A helical face and a neighbouring strand pose a mixed chemical problem: a binder must cover greasy side chains without burying the nearby polar groups unpartnered. Here that surface belongs to a bacterial 2-dehydro-3-deoxy-phosphogluconate aldolase, possibly just one portion of the enzyme, and the binder is a nanobody. All structures and outcomes are computed, and none has been checked by experiment.

Target sequence: MNPIFEKITNLKIIPVIKIEKSNATVPLGEALIKGGMQAIEITYRTDAAEKVINIVRKRFPDILLGAGTILTIDQVKSAMNAGAQFLQQYLLLLLD

Starting nanobody: EVQLVESGGGLVQAGGSLRLSCVASGITLSINQNAWYRQPPGNERDWVATIIRDLPFYADSVKGRFTVSRDNAKNTLYLQMNSLEPEDTATYYCWDHKHAIWGQGTLVTVSS

Backbone model:
Amino acid sequence: MNPIFEKITNLKIIPVIKIEKSNATVPLGEALIKGGMQAIEITYRTDAAEKVINIVRKRFPDILLGAGTILTIDQVKSAMNAGAQFLQQYLLLLLD
Amino acid sequence: EVQLVESGGGLVQAGGSLRLSCVASGITLSINQNAWYRQPPGNERDWVATIIRDLPFYADSVKGRFTVSRDNAKNTLYLQMNSLEPEDTATYYCWDHKHAIWGQGTLVTVSS
């Protein structure tokens, strides 16, 4: 068991990542792992979010991976199919 | 001790039905997000269904055949699986977002 993952889970601190272009994903993911992060949330504020989530799932399979700023049902399906394990900031889904 | 325990798996013929249960102990299941995943033999763990409060979402491969539900009084998440196909063969895991924990899994085998 990774003790840093347990600490992050206990503190409920998950970095929220905005990536404009998917080619930044692997270098950022490697830096976050070196920094001890075992959980991240990818924001859906950019068109790259689905691809970024998929890259993270494939390259960093032990990371607890989430998606944030989910505004539509299609984005829920996009995030979950790409490999996200949780969703955040989905208040607009509740209005539907 | 905090854990999720799946049950209800087994061997079933194609076209059949199973109801999976996931009972939480040591915690109360999150009312926000719970999910089912499955790991087919030799493959990665895939998303099956998520329930957010009372709103269900499904992977395209199971939509119309599977139903996720939660009974908060029993601290239990359910997956009703109908019209089962051989490609549904997998170990099924429940997931609780709030506590970031997995269950141990229950094996479903669908034979033709």

Residues are numbered sequentially along each chain, not by an antibody scheme. Every mutation is in the nanobody, whose binding loops are CDR1, CDR2 and CDR3. Each design is compared with the parent, the best design so far. The first parent has no reliably predicted position on the target.

## Design 1: position 32

Problem: What does Asn32Trp, a large aromatic ring in CDR1, do?

Solution: It scores below the parent. Neither version docks convincingly, so no contact can explain the drop.

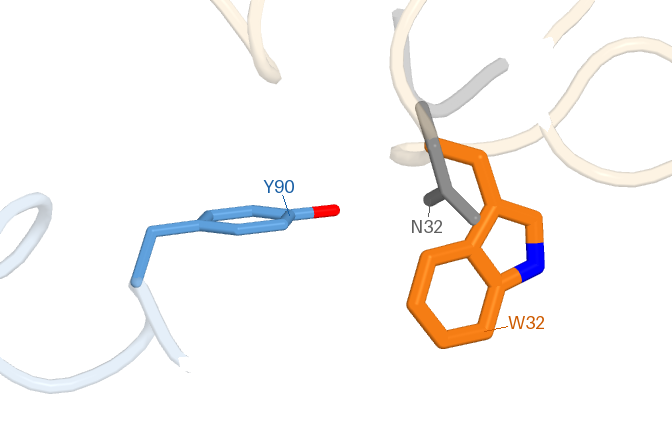
Asn32Trp is shown with target Tyr90, with the old side chain gray, the new one orange and target residues blue. Only one of the repeated predictions is pictured each time, with dashes for its possible hydrogen bonds; the text counts only contacts that most of the models share.

## Design 2: position 55

Problem: How does Leu55Met, a more flexible hydrophobic side chain in CDR2, compare?

Solution: The two rank about level. The placement remains uncertain, and the parent stays.

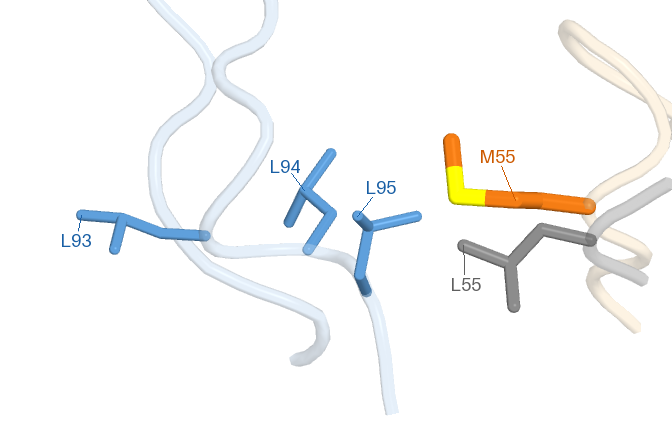
Leu55Met is shown with target Leu93, Leu94 and Leu95.

## Design 3: positions 53, 55 and 100

Problem: What follows from combining Arg53Tyr and Leu55Ile in CDR2 with Ala100Asn in CDR3?

Solution: The combination ranks worse. It trades a charge for a ring, shifts a branch and adds an amide, but without a dependable pose these effects cannot be separated.

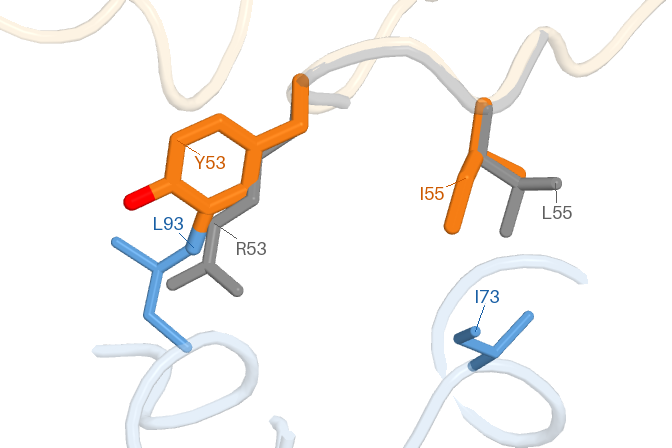
Arg53Tyr and Leu55Ile are shown with target Ile73 and Leu93, the old binder laid onto the new pose.

## Design 4: position 100

Problem: What does Ala100Asn do alone?

Solution: It is expected to hurt. It may therefore have contributed to the previous loss, though the docking is still too uncertain to say how.

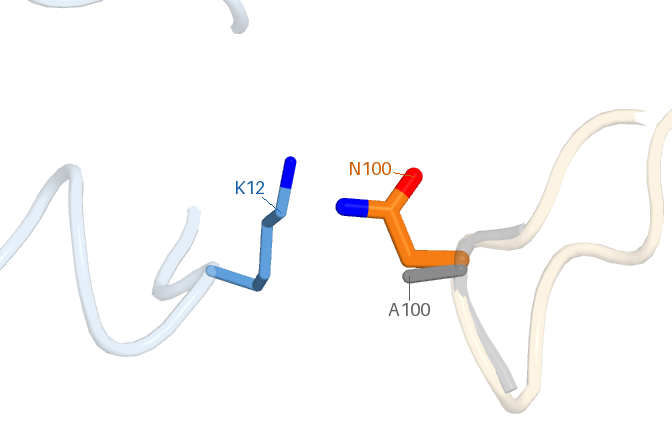
Ala100Asn is shown with target Lys12, the old binder laid onto the new pose.

## Design 5: position 95

Problem: How does Trp95Tyr, exchanging aromatic rings at the base of CDR3, fare?

Solution: Tyrosine scores below tryptophan, so Trp95 stays. The smaller ring offers less surface, but neither model is settled enough to confirm that as the cause.

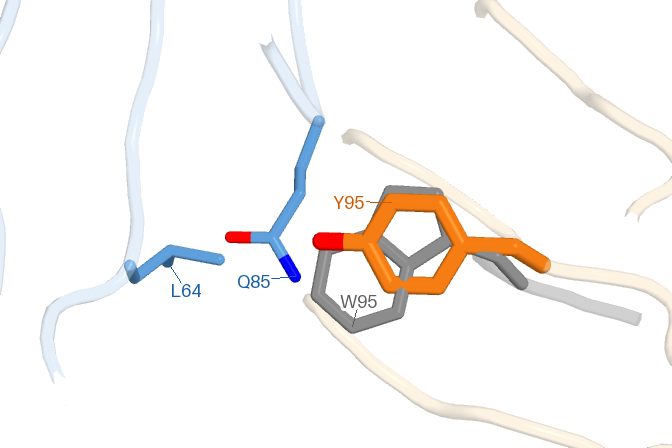
Trp95Tyr is shown with target Leu64 and Gln85.

## Design 6: position 97

Problem: What happens when His97Pro places a proline in CDR3?

Solution: The design ranks better and becomes the parent. A credible pose now emerges, with Pro97 resting against target Phe86. Proline restricts the backbone and presents a nonpolar ring, so it may both steady the loop and suit its aromatic neighbour.

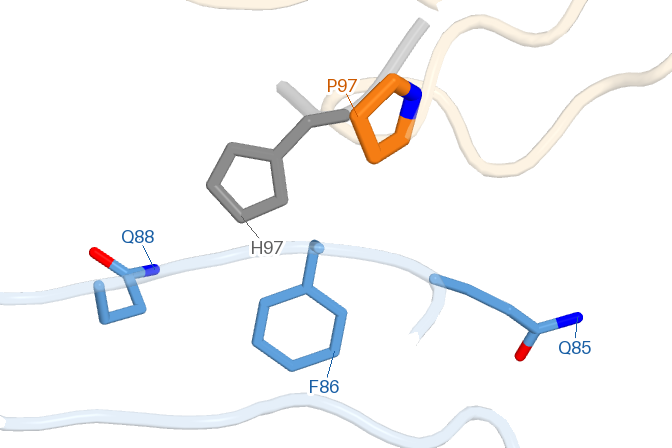
His97Pro is shown with target Gln85, Phe86 and Gln88.

## Design 7: position 58

Problem: How does the positive charge of Tyr58Arg, in CDR2, affect the design?

Solution: The ranking hardly moves, and Tyr58 stays. Both residues only graze target Lys77, probably too lightly for their chemistry to matter.

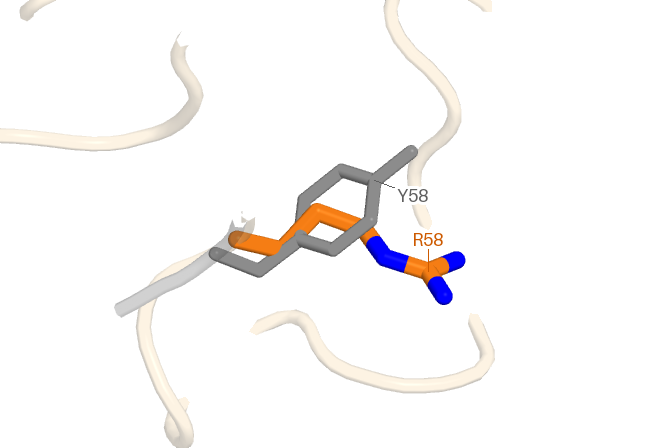
Tyr58Arg is shown, with no target residue near enough to draw.

## Design 8: position 32

Problem: What comes of Asn32Gln, which lengthens a CDR1 amide by one carbon?

Solution: It scores about level with the parent and is not kept. Asn32 hydrogen-bonds to target Tyr90, whereas glutamine finds no lasting partner. That bond apparently contributes little in this parent.

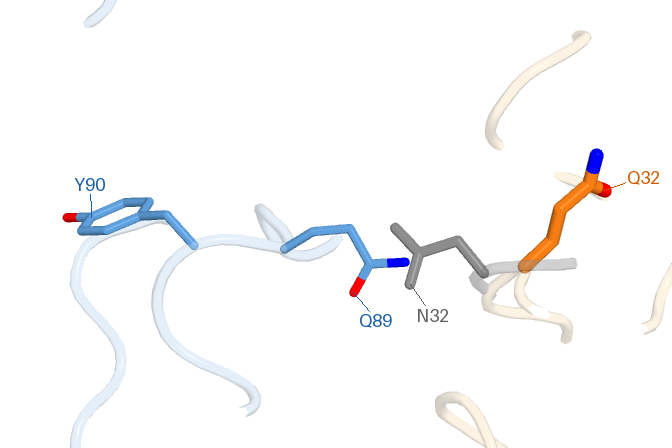
Asn32Gln is shown with target Gln89 and Tyr90.

## Design 9: position 57

Problem: What is the effect of Phe57Asn, from aromatic to small and polar, in CDR2?

Solution: It is predicted to weaken binding greatly. Phe57 lies against Ile73 and Val76 on a target helix, and with asparagine the whole pose becomes unreliable. Those nonpolar side chains offer an amide no hydrogen bonds, which suggests that this position needs to be hydrophobic.

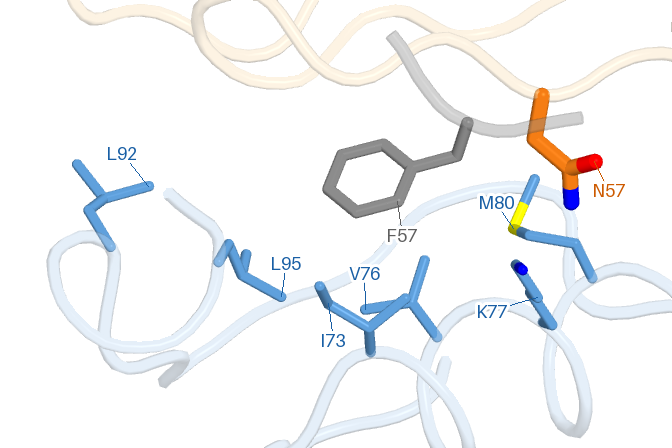
Phe57Asn is shown with target Ile73, Val76, Lys77, Met80, Leu92 and Leu95.

## Design 10: position 57

Problem: And what about Phe57Ile, with a branched aliphatic side chain?

Solution: Isoleucine scores above phenylalanine and is carried forward. It keeps the contact with target Val76 but gives up Ile73, so added contact does not explain the gain. Its compact shape may sit more easily against the helix while retaining the nonpolar character that asparagine lacks.

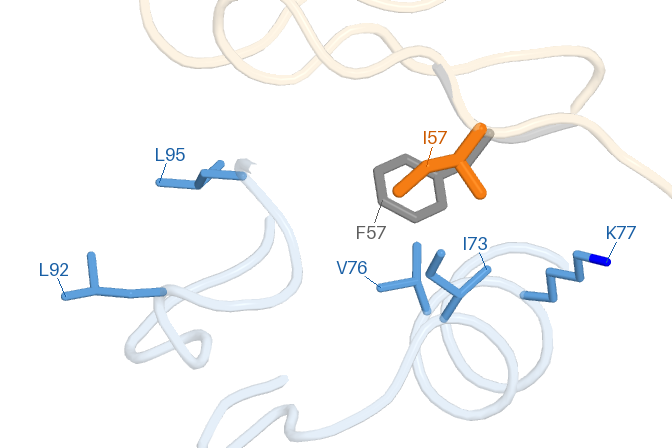
Phe57Ile is shown with target Ile73, Val76, Lys77, Leu92 and Leu95.

## Design 11: position 52

Problem: Does removing one carbon from CDR2 through Ile52Val matter?

Solution: It makes no clear difference, and Ile52 stays. Both side chains lean on target Tyr90, so the extra carbon seems dispensable for that contact.

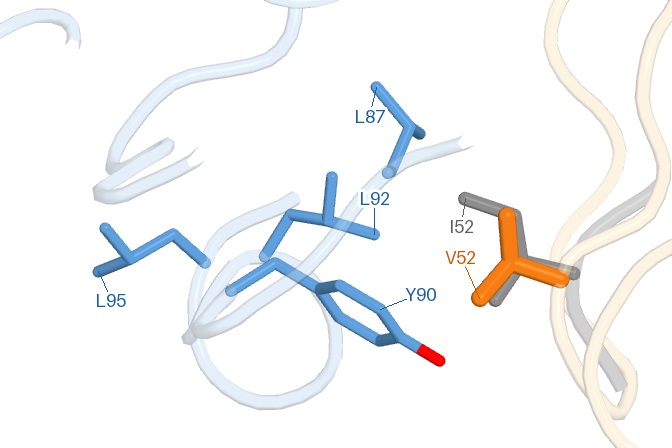
Ile52Val is shown with target Leu87, Tyr90, Leu92 and Leu95.

## Design 12: position 97

Problem: How does Pro97Gln, a flexible polar residue in CDR3, fare?

Solution: It ranks worse, leaving proline in place. Glutamine still meets target Phe86, so touching that ring is not enough. Proline outranks both histidine and glutamine, consistent with a benefit from its rigidity or nonpolar surface.

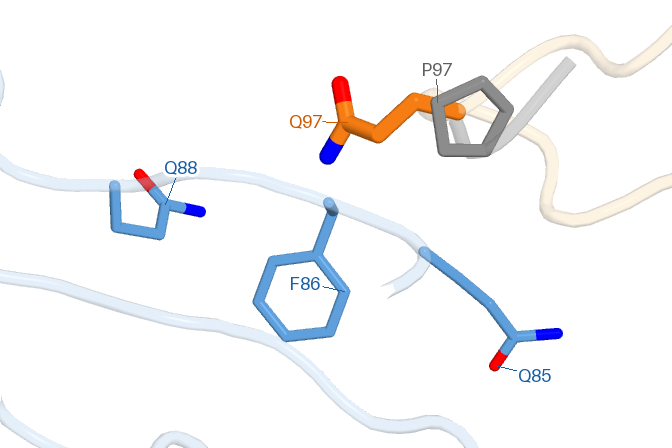
Pro97Gln is shown with target Gln85, Phe86 and Gln88.

## Design 13: position 53

Problem: What does Arg53Asn, shortening and neutralizing a CDR2 side chain, change?

Solution: Predicted binding is essentially unchanged, and Arg53 stays. Arginine lies against target Leu95, while asparagine holds no consistent contact. This interaction appears to be peripheral.

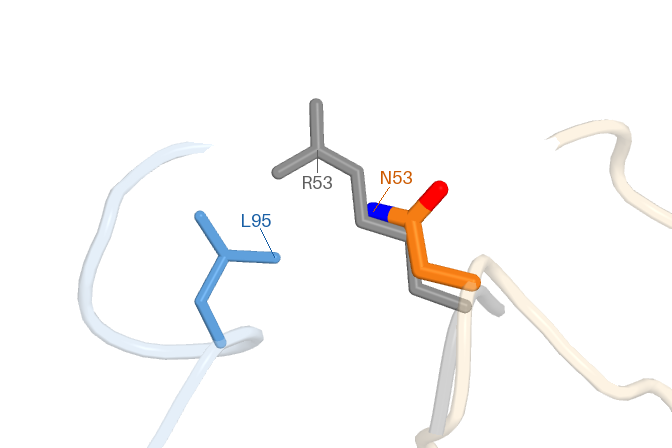
Arg53Asn is shown with target Leu95.

## Design 14: positions 53, 59 and 101

Problem: How do Arg53Gly and Ala59Tyr in CDR2 combine with Ile101Pro in CDR3?

Solution: Together they are expected to hurt, and all are dropped. Gly53 loses target Leu95 and only skims Leu94. Tyr59 presses on target Asn81, which alanine merely brushed, and nanobody Asn32 gains packing against target Tyr90. Position 101 has no persistent contact either way. Glycine and proline could disturb the loops enough to outweigh the new contacts, but no single mutation can be blamed.

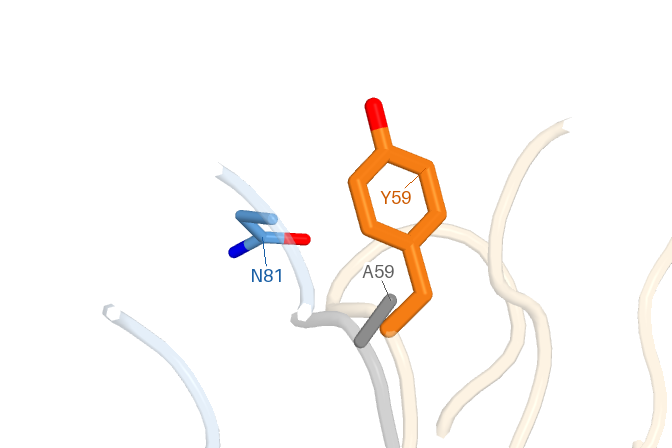
Ala59Tyr is shown with target Asn81.

## Design 15: position 99

Problem: What does the nonpolar ring of His99Phe bring to CDR3?

Solution: The design ranks alongside the parent, which stays. Neither ring engages the target steadily, so the added hydrophobicity seems to have nothing to cover.

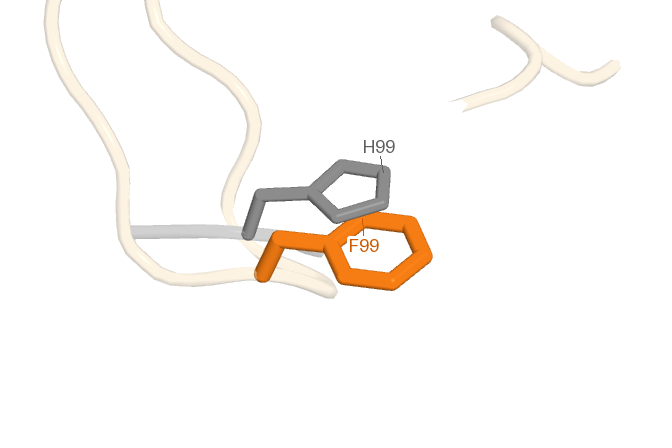
His99Phe is shown, with no target residue within drawing range.

## Design 16: position 50

Problem: What results from Thr50Ile, replacing a CDR2 hydroxyl with hydrocarbon?

Solution: It is predicted to strengthen binding and joins the parent. Threonine scarcely reaches target Met80, whereas isoleucine packs against it, plausibly a better match for methionine's greasy chain. Nanobody framework residue Trp47 also gains a hydrogen bond to target Asn81, so the benefit may extend beyond the mutated position.

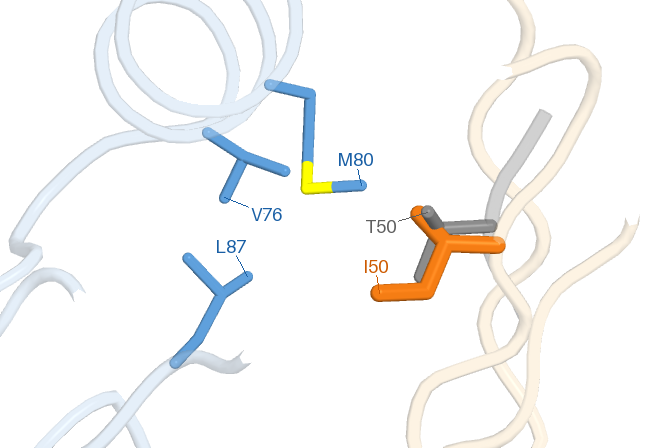
Thr50Ile is shown with target Val76, Met80 and Leu87.

## Design 17: positions 31, 32 and 52

Problem: What happens with Ile31Asn and Asn32Glu in CDR1 plus Ile52Leu in CDR2?

Solution: The trio scores above the parent, and all are kept. Asn32 by now has only a glancing contact with target Tyr90, but Glu32 hydrogen-bonds to it through both backbone and side chain. Leu52 retains target Tyr90 and exchanges Val76 for Leu87, while nanobody Leu55 gains target Leu93. Position 31 stays clear of lasting contact.

A carboxylate is a good hydrogen-bond acceptor, and leucine branches farther from the backbone than isoleucine. Either could improve the fit, but none of these mutations is tested alone.

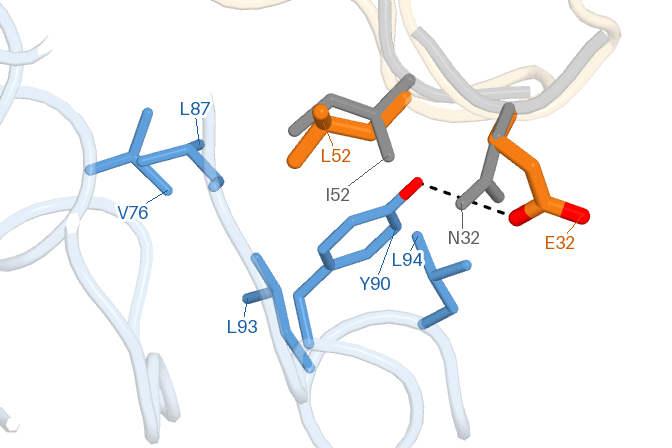
Ile52Leu and Asn32Glu are shown with target Val76, Leu87, Tyr90, Leu93 and Leu94.

## Design 18: positions 52, 57 and 99

Problem: How do Leu52Val and Ile57Leu in CDR2 fare together with His99Trp in CDR3?

Solution: This design ranks worse, so the parent stands. Val52 keeps target Tyr90 but loses Leu87. Ile57 now spans target Ile73, Val76 and Lys77, and leucine keeps only the first two. Trp99, like histidine, finds no stable partner.

Elsewhere, nanobody Glu32 loses its backbone hydrogen bond to target Tyr90, Trp47 loses target Lys77, and Ile50 loses target Leu87. The interface appears to loosen broadly, though the responsibility cannot be divided among the mutations.

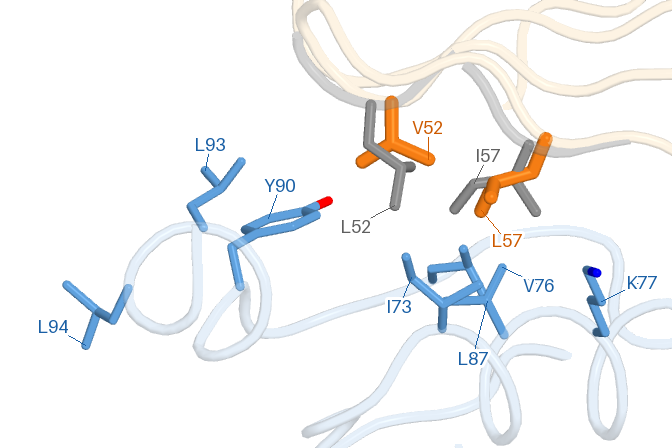
Leu52Val and Ile57Leu are shown with target Ile73, Val76, Lys77, Leu87, Tyr90, Leu93 and Leu94.

## The resulting nanobody

Design 17 is the best overall, carrying Ile31Asn, Asn32Glu, Thr50Ile, Ile52Leu, Phe57Ile and His97Pro. It ranks far better than the start, and its interface is predicted with confidence.

Final nanobody: EVQLVESGGGLVQAGGSLRLSCVASGITLSNEQNAWYRQPPGNERDWVAIILRDLPIYADSVKGRFTVSRDNAKNTLYLQMNSLEPEDTATYYCWDPKHAIWGQGTLVTVSS

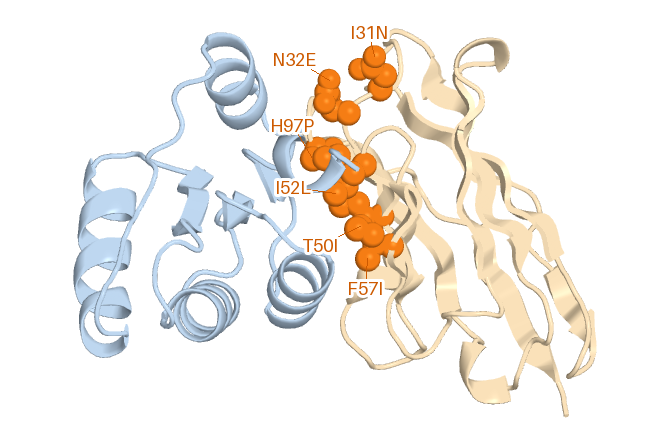
The whole final complex is shown with the target pale blue, the binder pale orange and side chains that differ from the start as orange spheres.

## What this target wants

The predictions favor aliphatic side chains across CDR2. Ile57 covers target Ile73, Val76 and Lys77, Ile50 covers target Met80 and Leu87, and Leu52 meets target Leu87 and Tyr90. Leu55 extends this surface to target Leu93 and Leu94. In CDR3 they favor proline at 97, against target Phe86, and tryptophan at 95, against target Leu64 and Gln85. Support is most direct for Ile50, Ile57 and Pro97, each introduced alone.

Polar partners complete the modelled interface. Nanobody Glu32 hydrogen-bonds to target Tyr90, and Trp47 to target Asn81. Nanobody Tyr37, Trp95 and Gln33 bond to the target backbone at Ala84, Gln85 and Leu87, respectively. Nanobody Asp60 forms a salt bridge with target Lys77, although nanobody Lys63 puts a like charge nearby, a possible liability that goes untested.

The predictions argue most strongly against a small polar residue such as asparagine at 57. They also disfavor histidine or glutamine at 97 and, with less structural support, tryptophan at 32, tyrosine at 95 and asparagine at 100. Single mutations at 53, 58 and 99 change little, so the computed gains lie mainly in fitting side chains closely to the target's hydrophobic surface while keeping its polar neighbours paired.